# Tuning a nanobody against an actinomycete response regulator

The target is a two-component system response regulator from Actinomycetes, possibly just one domain of it: MDDSRHEVRRAGRTVELSPTEYRLLNYLLSHQGHVLSRAQILEAVWQYDFGGDTVVVERFISNLRRKIDQGHAPLLHTVRGVGYTLREQAHK

The starting nanobody, numbered sequentially along its chain, is: QVQLQESGGGLVQAGGSLRLSCAASGRTDGIYAMGWFRQAPGTEREFVAAIYVNVGIEYYADSVKGRFTISIDKAKNTVYLQMNSLKPEDTAVYYCAARELSPSRRYTTYWGQGTQVTVSS

This is the structural model for those sequences.
């Protein structure tokens, strides 16, 4: 049984995350509103200093988006050609 | 820079409730997360709960999930920790923390002075 991860909630709903998804969310949250490139994310979350394949980033972003945005206003946004950002929905 | 003032600690019997408050003042516009840590004598400081202030994502340690609830009043820059079903194991000094990411991408954590919570059996 894995007790090392904290419970994550959004709008009263528990979000179940793998260890890597958990680190990815933490990184995105630490840089709210900033667009982070796939390379930045790979380095920060997978601690790859070189040679890493950024396609893994897309897979984990997709998984995280499904888990945190399902049924709610989107927080995890793709900026085509640039990267990803986590922010509240632009409104007003 | 950022000053954090905790309140709401005290003595309570097991099964009881307390509500902690932490008001942030000073240069608060760079703060993206606020939360609570606790430390009992002879132990390491332990994460309790946090909230990311603009997006509303909350984190809870396993030891407090289902019993503690964190919330924020953004207009007052104040975070609250509602502590229910308290146990003697919850006895500790509770510290408010706030996290800032500077323009130079340095993470800074600000700490309050702590408030004592004592849960008697």
């Amino acid at each position: 049984m894995d007790d090392s991860r904290h419970e994550v909630r959004r709008a009263g709903r528990t979000v179940e995350l793998s260890p890597t998804e958990y680190r990815l969310l933490n990184y995105l949250l630490s840089h709210q509103g900033h667009v982070l490139s796939r390379a930045q994310i790979l380095e920060a979350v997978w601690q790859y200093d070189f040679g890493g394949d950024t396609v893994v980033v897309e897979r984990f972003i997709s998984n995280l988006r499904r888990k945190i945005d399902q049924g709610h206003a989107p927080l995890l946004h793709t900026v085509r050609g640039v990267g990803y950002t986590l922010r509240e929905q632009a409104h007003k | 820079q950022v000053q954090l003032q905790e309140s709401g600690g005290g003595l309570v019997q097991a099964g009881g409730s307390l509500r902690l408050s932490c008001a942030a003042s000073g240069r608060t516009d760079g703060i993206y997360a606020m939360g609570w840590f606790r430390q009992a004598p002879g132990t390491e400081r332990e994460f309790v709960a946090a909230i990311y202030v603009n997006v509303g994502i909350e984190y809870y340690a396993d030891s407090v999930k289902g019993r503690f609830t964190i919330s924020i009043d953004k207009a007052k820059n104040t975070v609250y920790l509602q502590m229910n079903s308290l146990k003697p194991e919850d006895t500790a000094v509770y510290y408010c923390a706030a996290r800032e990411l500077s323009p130079s991408r340095r993470y800074t954590t600000y700490w309050g002075q702590g408030t004592q919570v004592t849960v008697s059996s």

Nothing here is measured in a lab: all structures and binding effects are computational predictions.

## Step 1: positions 52, 105 and 107

Predicted binding is reduced by p.Tyr52Lys, p.Arg105Tyr and p.Tyr107His together. In the starting binder, Tyr52 of CDR2 rests against the target's Leu29. In CDR3, Tyr107 meets the target's Ser30, while Arg105 has no lasting partner. The variant cannot be placed confidently, so its contacts are unknown, though a charged lysine seems a poor neighbour for leucine.

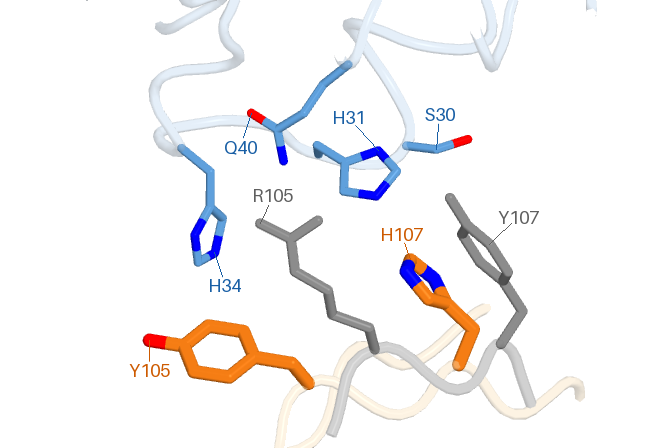
p.Tyr107His and p.Arg105Tyr, laid onto the earlier pose near target Ser30, His31 and His34, with old side chains gray, new ones orange and target residues blue. Only one of the repeated predictions is pictured each time, with dashes for its possible hydrogen bonds; the text counts only contacts that most of the models share.

## Step 2: positions 52 and 55

The pair p.Tyr52Lys and p.Val55Ile is predicted to be harmful. The binder's Val55, also in CDR2, nestles among target Gln32, Leu75, Leu86 and Arg87, where a larger isoleucine might be cramped. The pose is again uncertain. Lys52 is common to both setbacks, but is never tested alone.

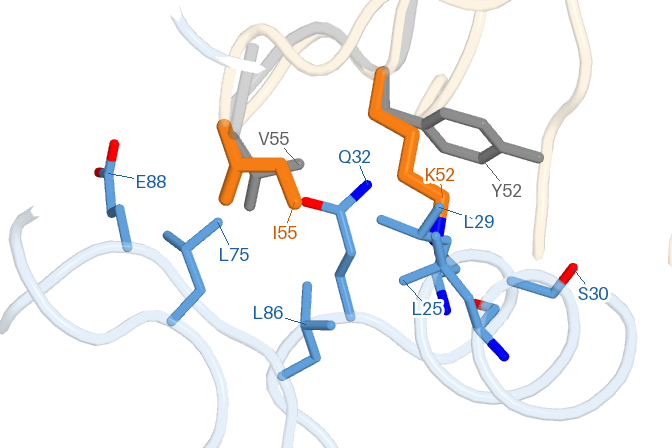
p.Val55Ile and p.Tyr52Lys, laid onto the earlier pose near target Leu29, Gln32, Leu75 and Leu86.

## Step 3: positions 59, 105 and 106

With p.Tyr59Phe, p.Arg105Ile and p.Arg106Tyr, the nanobody is more likely to bind, by the model, and becomes the running best. Removing the hydroxyl at CDR2 position 59 costs a hydrogen bond to target Asn26, but the ring stays against Val8, Tyr22 and Leu29, a largely hydrophobic patch that should suit phenylalanine. The binder's Ile105 now reaches target His31, while position 106 still has no consistent contact.

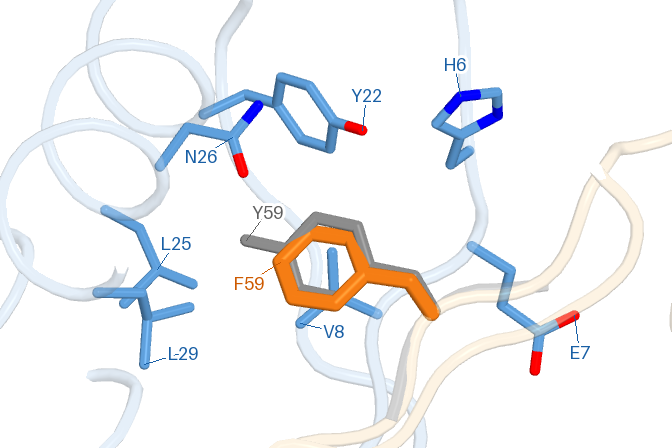
p.Tyr59Phe beside target Val8, Tyr22, Asn26 and Leu29.

## Step 4: positions 54 and 105

Combining p.Asn54Thr with p.Ile105Gly reduces predicted binding. The binder's Asn54, in CDR2, only grazes target Gln32 and Glu88. Glycine removes the side chain that met target His31 and may loosen CDR3, but no reliable pose is available to check this.

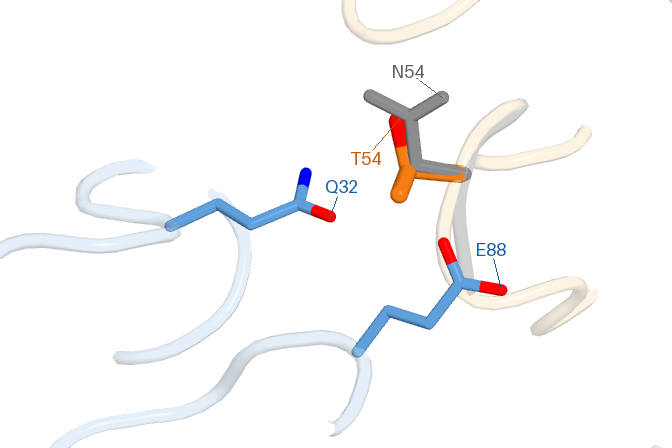
p.Asn54Thr beside target Gln32 and Glu88.

## Step 5: positions 54, 56 and 109

Predicted binding is essentially unchanged by p.Asn54Ser, p.Gly56Arg and p.Thr109Asp, so the running best stays. The binder's Ser54 brushes target Gln32 and Glu88 as asparagine did. Its Arg56, like the glycine before it, only skims target Arg9 and Arg10, and CDR3 position 109 remains unengaged. Such peripheral sites seem to have room for these swaps.

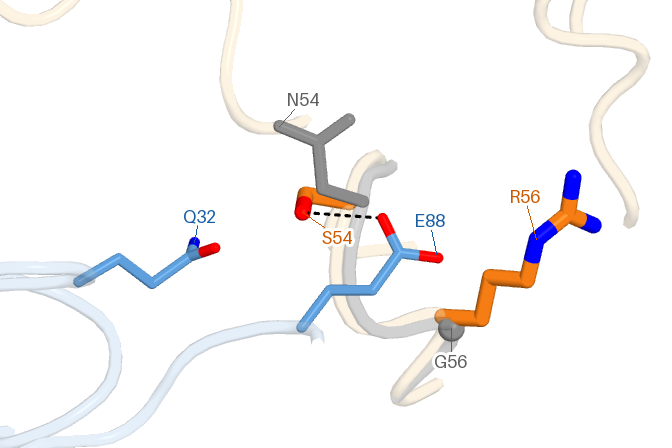
p.Asn54Ser and p.Gly56Arg, with target Gln32 and Glu88.

## Step 6: positions 52, 56 and 57

The swaps p.Tyr52Phe, p.Gly56Tyr and p.Ile57Tyr are predicted to be very harmful, and leave no dependable pose. The binder's Ile57 fits against target Arg10, Leu29 and Leu75. A broad tyrosine there, with another next door, may crowd CDR2 away from those leucines.

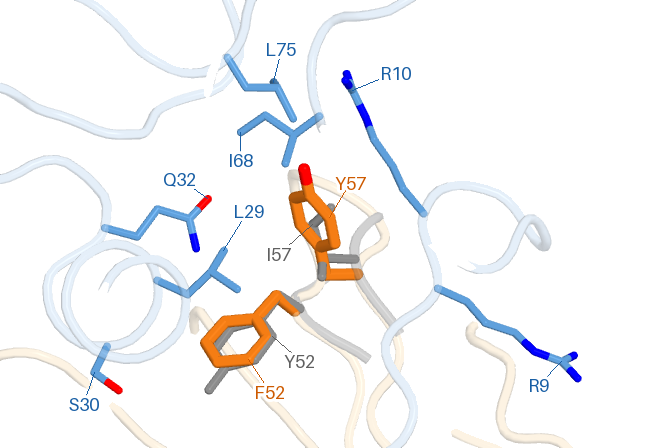
p.Ile57Tyr and p.Tyr52Phe near target Arg10, Leu29 and Leu75.

## Step 7: positions 32, 52 and 56

After p.Tyr32Phe, p.Tyr52Trp and p.Gly56Thr, the design is far less likely to bind, by the model. The binder's Tyr32, in CDR1, has only glancing contact with target Leu29 and Gln32. Tryptophan may be too bulky for Tyr52's spot on that leucine, and branched threonine could strain the loop, but the pose is too uncertain to tell.

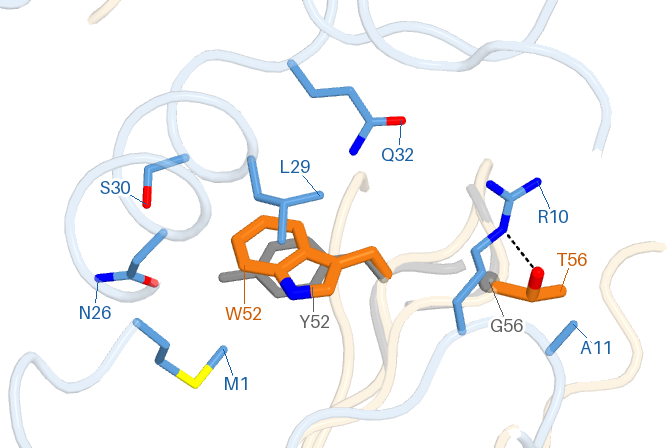
p.Tyr52Trp and p.Gly56Thr near target Arg10, Ala11 and Leu29.

## Step 8: positions 59, 101 and 105

Predicted binding is sharply reduced by p.Phe59Tyr, p.Leu101Trp and p.Ile105Leu. No convincing pose emerges, although the starting binder had one with Tyr59. That casts suspicion on the CDR3 swaps: a large ring where Leu101 lightly met target Ser30, Gln32 and His34, and a reshaped side chain where Ile105 met His31.

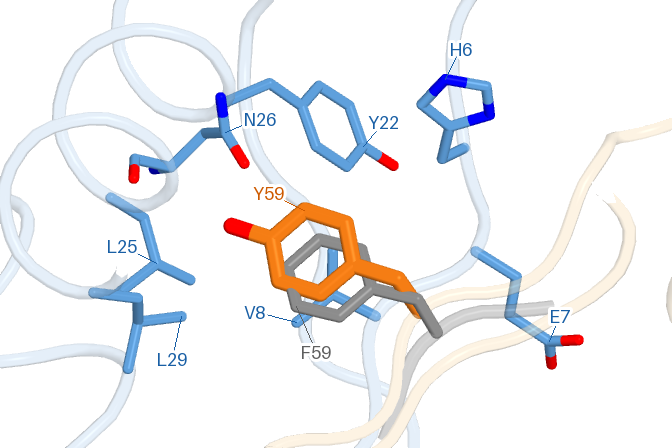
p.Phe59Tyr beside target Val8, Tyr22, Asn26 and Leu29.

## Step 9: positions 54 and 108

Together, p.Asn54Ser and p.Thr108Tyr greatly improve predicted binding and give a new running best. The binder's Ser54 now hydrogen-bonds to target Gln32, and its Tyr32 settles against the same glutamine, while its Tyr107 lets go of target Ser30. CDR3 position 108 has no stable contact before or after. Ser54 brought no evident gain in step 5, so Tyr108 may contribute indirectly, perhaps by reshaping the loop.

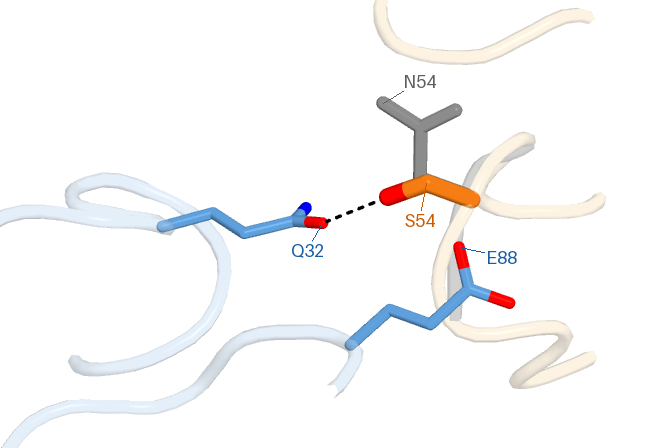
p.Asn54Ser beside target Gln32 and Glu88.

## Step 10: positions 52, 54 and 101

The set p.Tyr52Phe, p.Ser54Lys and p.Leu101Tyr is predicted to be harmless, with no clear gain, and is not kept. The binder's Phe52 still covers target Leu29, suggesting the hydroxyl is dispensable. Its Tyr101 trades leucine's contact with target Ser30 for His31 and His34, hydrogen-bonding to His31, and its Tyr32 and Arg99 gain hydrogen bonds too. However, Lys54 gives up the bond to target Gln32, and Val55 slips off that residue. Gains and losses may cancel.

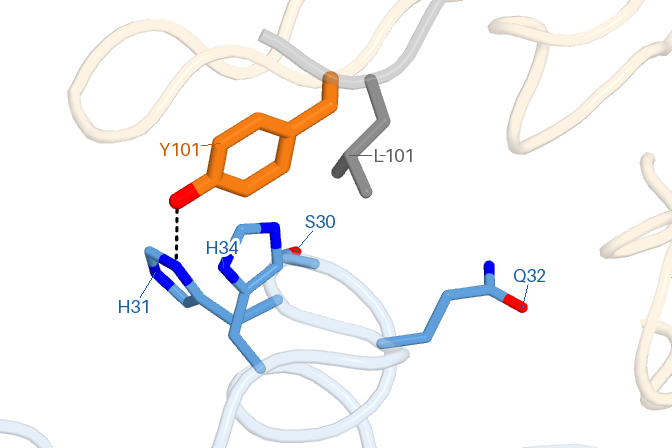
p.Leu101Tyr among target Ser30, His31, Gln32 and His34.

## Step 11: positions 55, 56 and 57

With p.Val55Ile, p.Gly56Tyr and p.Ile57Asp, predicted binding falls steeply and the model cannot settle on a pose. The binder's Val55 and Ile57 both lean on target Leu75. Aspartate would put a charge against that leucine and Leu29, probably at a cost that nearby Arg10 cannot repay.

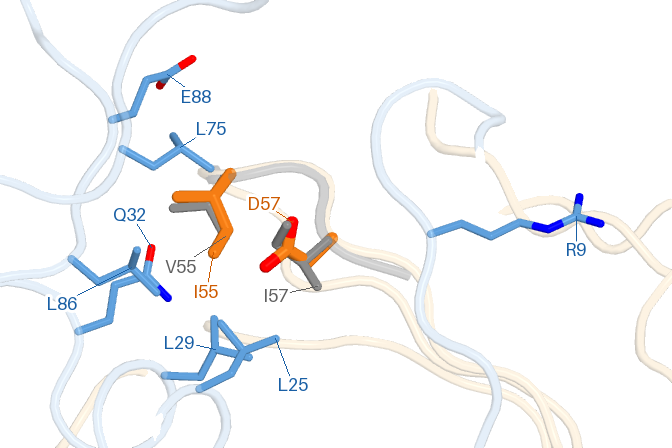
p.Ile57Asp and p.Val55Ile, laid onto the earlier pose near target Leu29, Gln32 and Leu75.

## Step 12: positions 56, 99 and 109

The swaps p.Gly56Arg, p.Arg99Asn and p.Thr109Asp are predicted to be helpful, and are carried forward as the running best. The binder's Arg56 just skims target Arg9 and Arg10, and CDR3 positions 99 and 109 have no firm contacts before or after. Its Pro103 gains a hold on target Ser30, while its Tyr32 contact and Ser54 hydrogen bond with target Gln32 disappear. These contacts do not explain the gain. Arg56 and Asp109 were part of neutral step 5, so Asn99 or the changed background may matter.

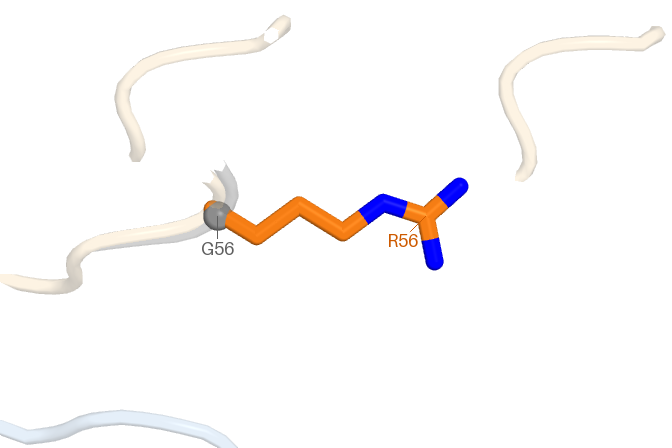
p.Gly56Arg, with no target residue close enough to be drawn.

## Step 13: positions 54, 56 and 57

Carrying p.Ser54Ile, p.Arg56Lys and p.Ile57Ser, the nanobody is much less likely to bind, by the model, and has no trustworthy pose. Binder positions 54 and 56 are only lightly engaged, so Ile57 seems the likeliest loss: small, polar serine would leave target Leu29 and Leu75 poorly covered.

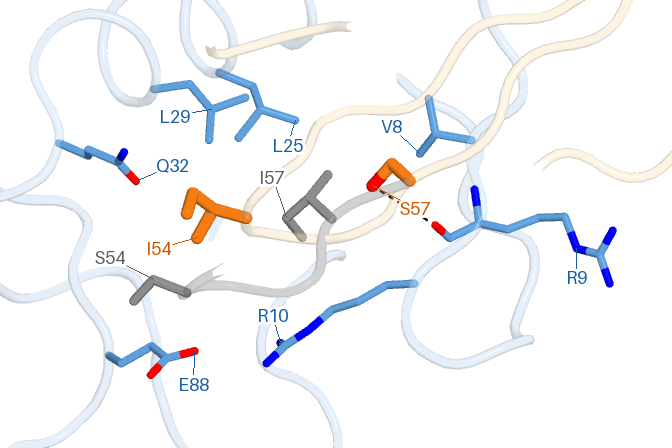
p.Ile57Ser and p.Ser54Ile near target Arg10, Leu29, Gln32 and Glu88.

## Step 14: positions 54, 55 and 105

Taken together, p.Ser54His, p.Val55Asp and p.Ile105Asn are predicted to be strongly harmful. The binder's Ser54 is marginal, and its Ile105 now only brushes target His6, but Val55 sits snugly against target Gln32, Leu75 and Arg87. Burying a charge there could be costly, though the new pose is unresolved.

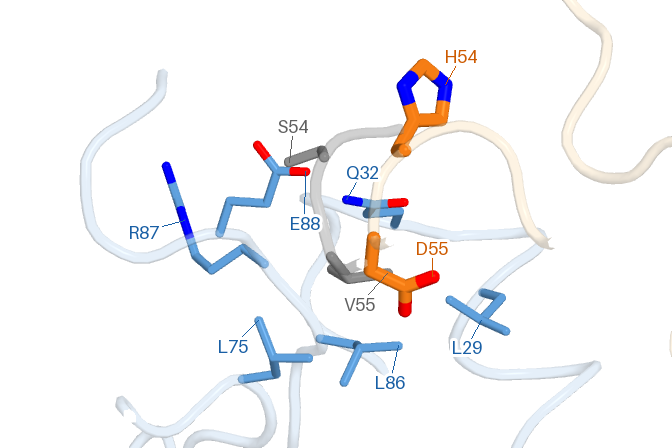
p.Val55Asp and p.Ser54His near target Gln32, Leu75, Arg87 and Glu88.

## Step 15: positions 58 and 105

Predicted binding is heavily reduced by p.Glu58Val and p.Ile105His. The binder's Val58, in CDR2, keeps the backbone hydrogen bond to target Arg9 but loses glutamate's close fit against it, along with a complementary charge. Its Ile57 shifts from target Arg10 to Leu25, and His105 only grazes target His6, Tyr22 and Asn26. The backbone bond alone is apparently not enough.

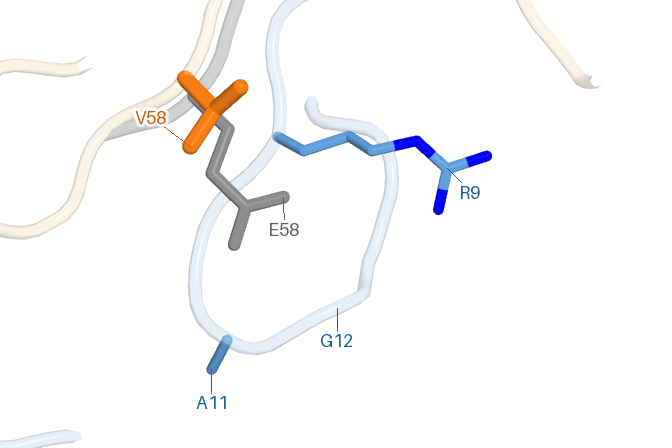
p.Glu58Val beside target Arg9, Ala11 and Gly12.

## Step 16: positions 52, 59 and 103

The trio p.Tyr52Leu, p.Phe59Leu and p.Pro103Gly leaves the design far less likely to bind, by the model, with its placement in doubt. Both outgoing rings lie on target Leu29, and the binder's Phe59 also spans His6, Val8, Tyr22 and Asn26. Leucines probably cannot cover as much surface, while glycine removes the rigid proline that meets target Ser30.

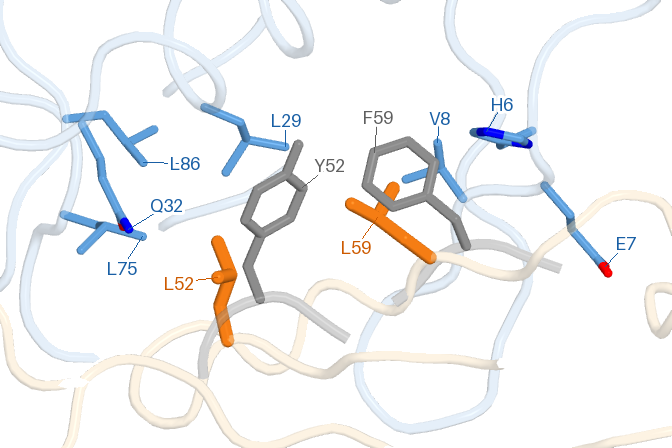
p.Phe59Leu and p.Tyr52Leu near target His6, Val8 and Leu29.

## Step 17: positions 52 and 58

Pairing p.Tyr52His with p.Glu58Arg cuts predicted binding severely, again without a credible pose. Histidine offers target Leu29 a smaller, more polar ring, and arginine brings a like charge next to target Arg9. Either could be responsible.

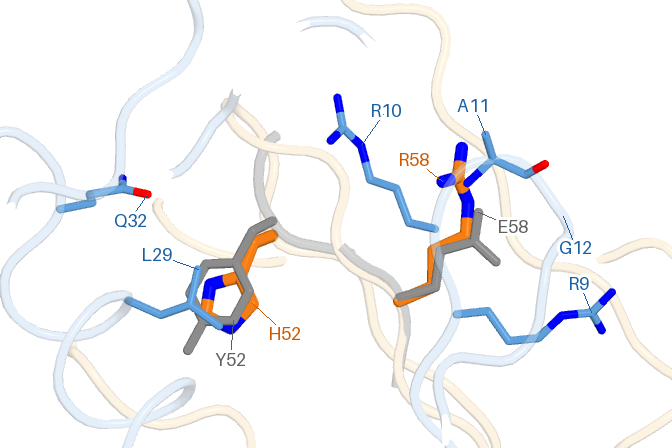
p.Glu58Arg and p.Tyr52His near target Arg9, Arg10 and Leu29.

## What this target wants

The overall best comes from step 12, with a confidently modelled interface and predicted binding far above the start. It carries p.Asn54Ser, p.Gly56Arg, p.Tyr59Phe, p.Arg99Asn, p.Arg105Ile, p.Arg106Tyr, p.Thr108Tyr and p.Thr109Asp.

Its sequence is: QVQLQESGGGLVQAGGSLRLSCAASGRTDGIYAMGWFRQAPGTEREFVAAIYVSVRIEFYADSVKGRFTISIDKAKNTVYLQMNSLKPEDTAVYYCAANELSPSIYYYDYWGQGTQVTVSS

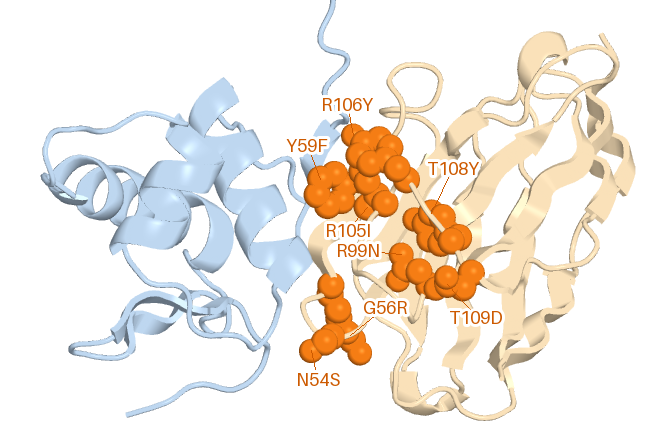
The final complex, with the target pale blue, the binder pale orange and side chains that differ from the start as orange spheres.

The predictions favor a hydrophobic CDR2 face over target Leu29 and Leu75: tyrosine or phenylalanine at binder position 52, valine at 55, isoleucine at 57, and an aromatic ring at 59, where the best design has phenylalanine. Alongside it, the binder's Glu58 and framework Tyr60 form backbone hydrogen bonds with Arg9 and Glu7 in a target strand, and glutamate appears the best suited of the residues tried at 58.

At the rim, the binder's Phe47 and Tyr106 meet target His6, Pro103 meets Ser30, Lys65 rests on Glu7, and Lys74 forms a salt bridge with Glu88. Binder positions 54 and 56 are more forgiving, with serine and arginine in the best design. Every gain includes CDR3 swaps, often without direct contacts, and every variant that replaces Ile105 fares worse.

Since all swaps come in groups, individual preferences remain inferences. The predictions favor avoiding charged, more polar or bulkier side chains at 52, 55 and 57, the loss of the rings over target Leu29, and a positive charge at 58.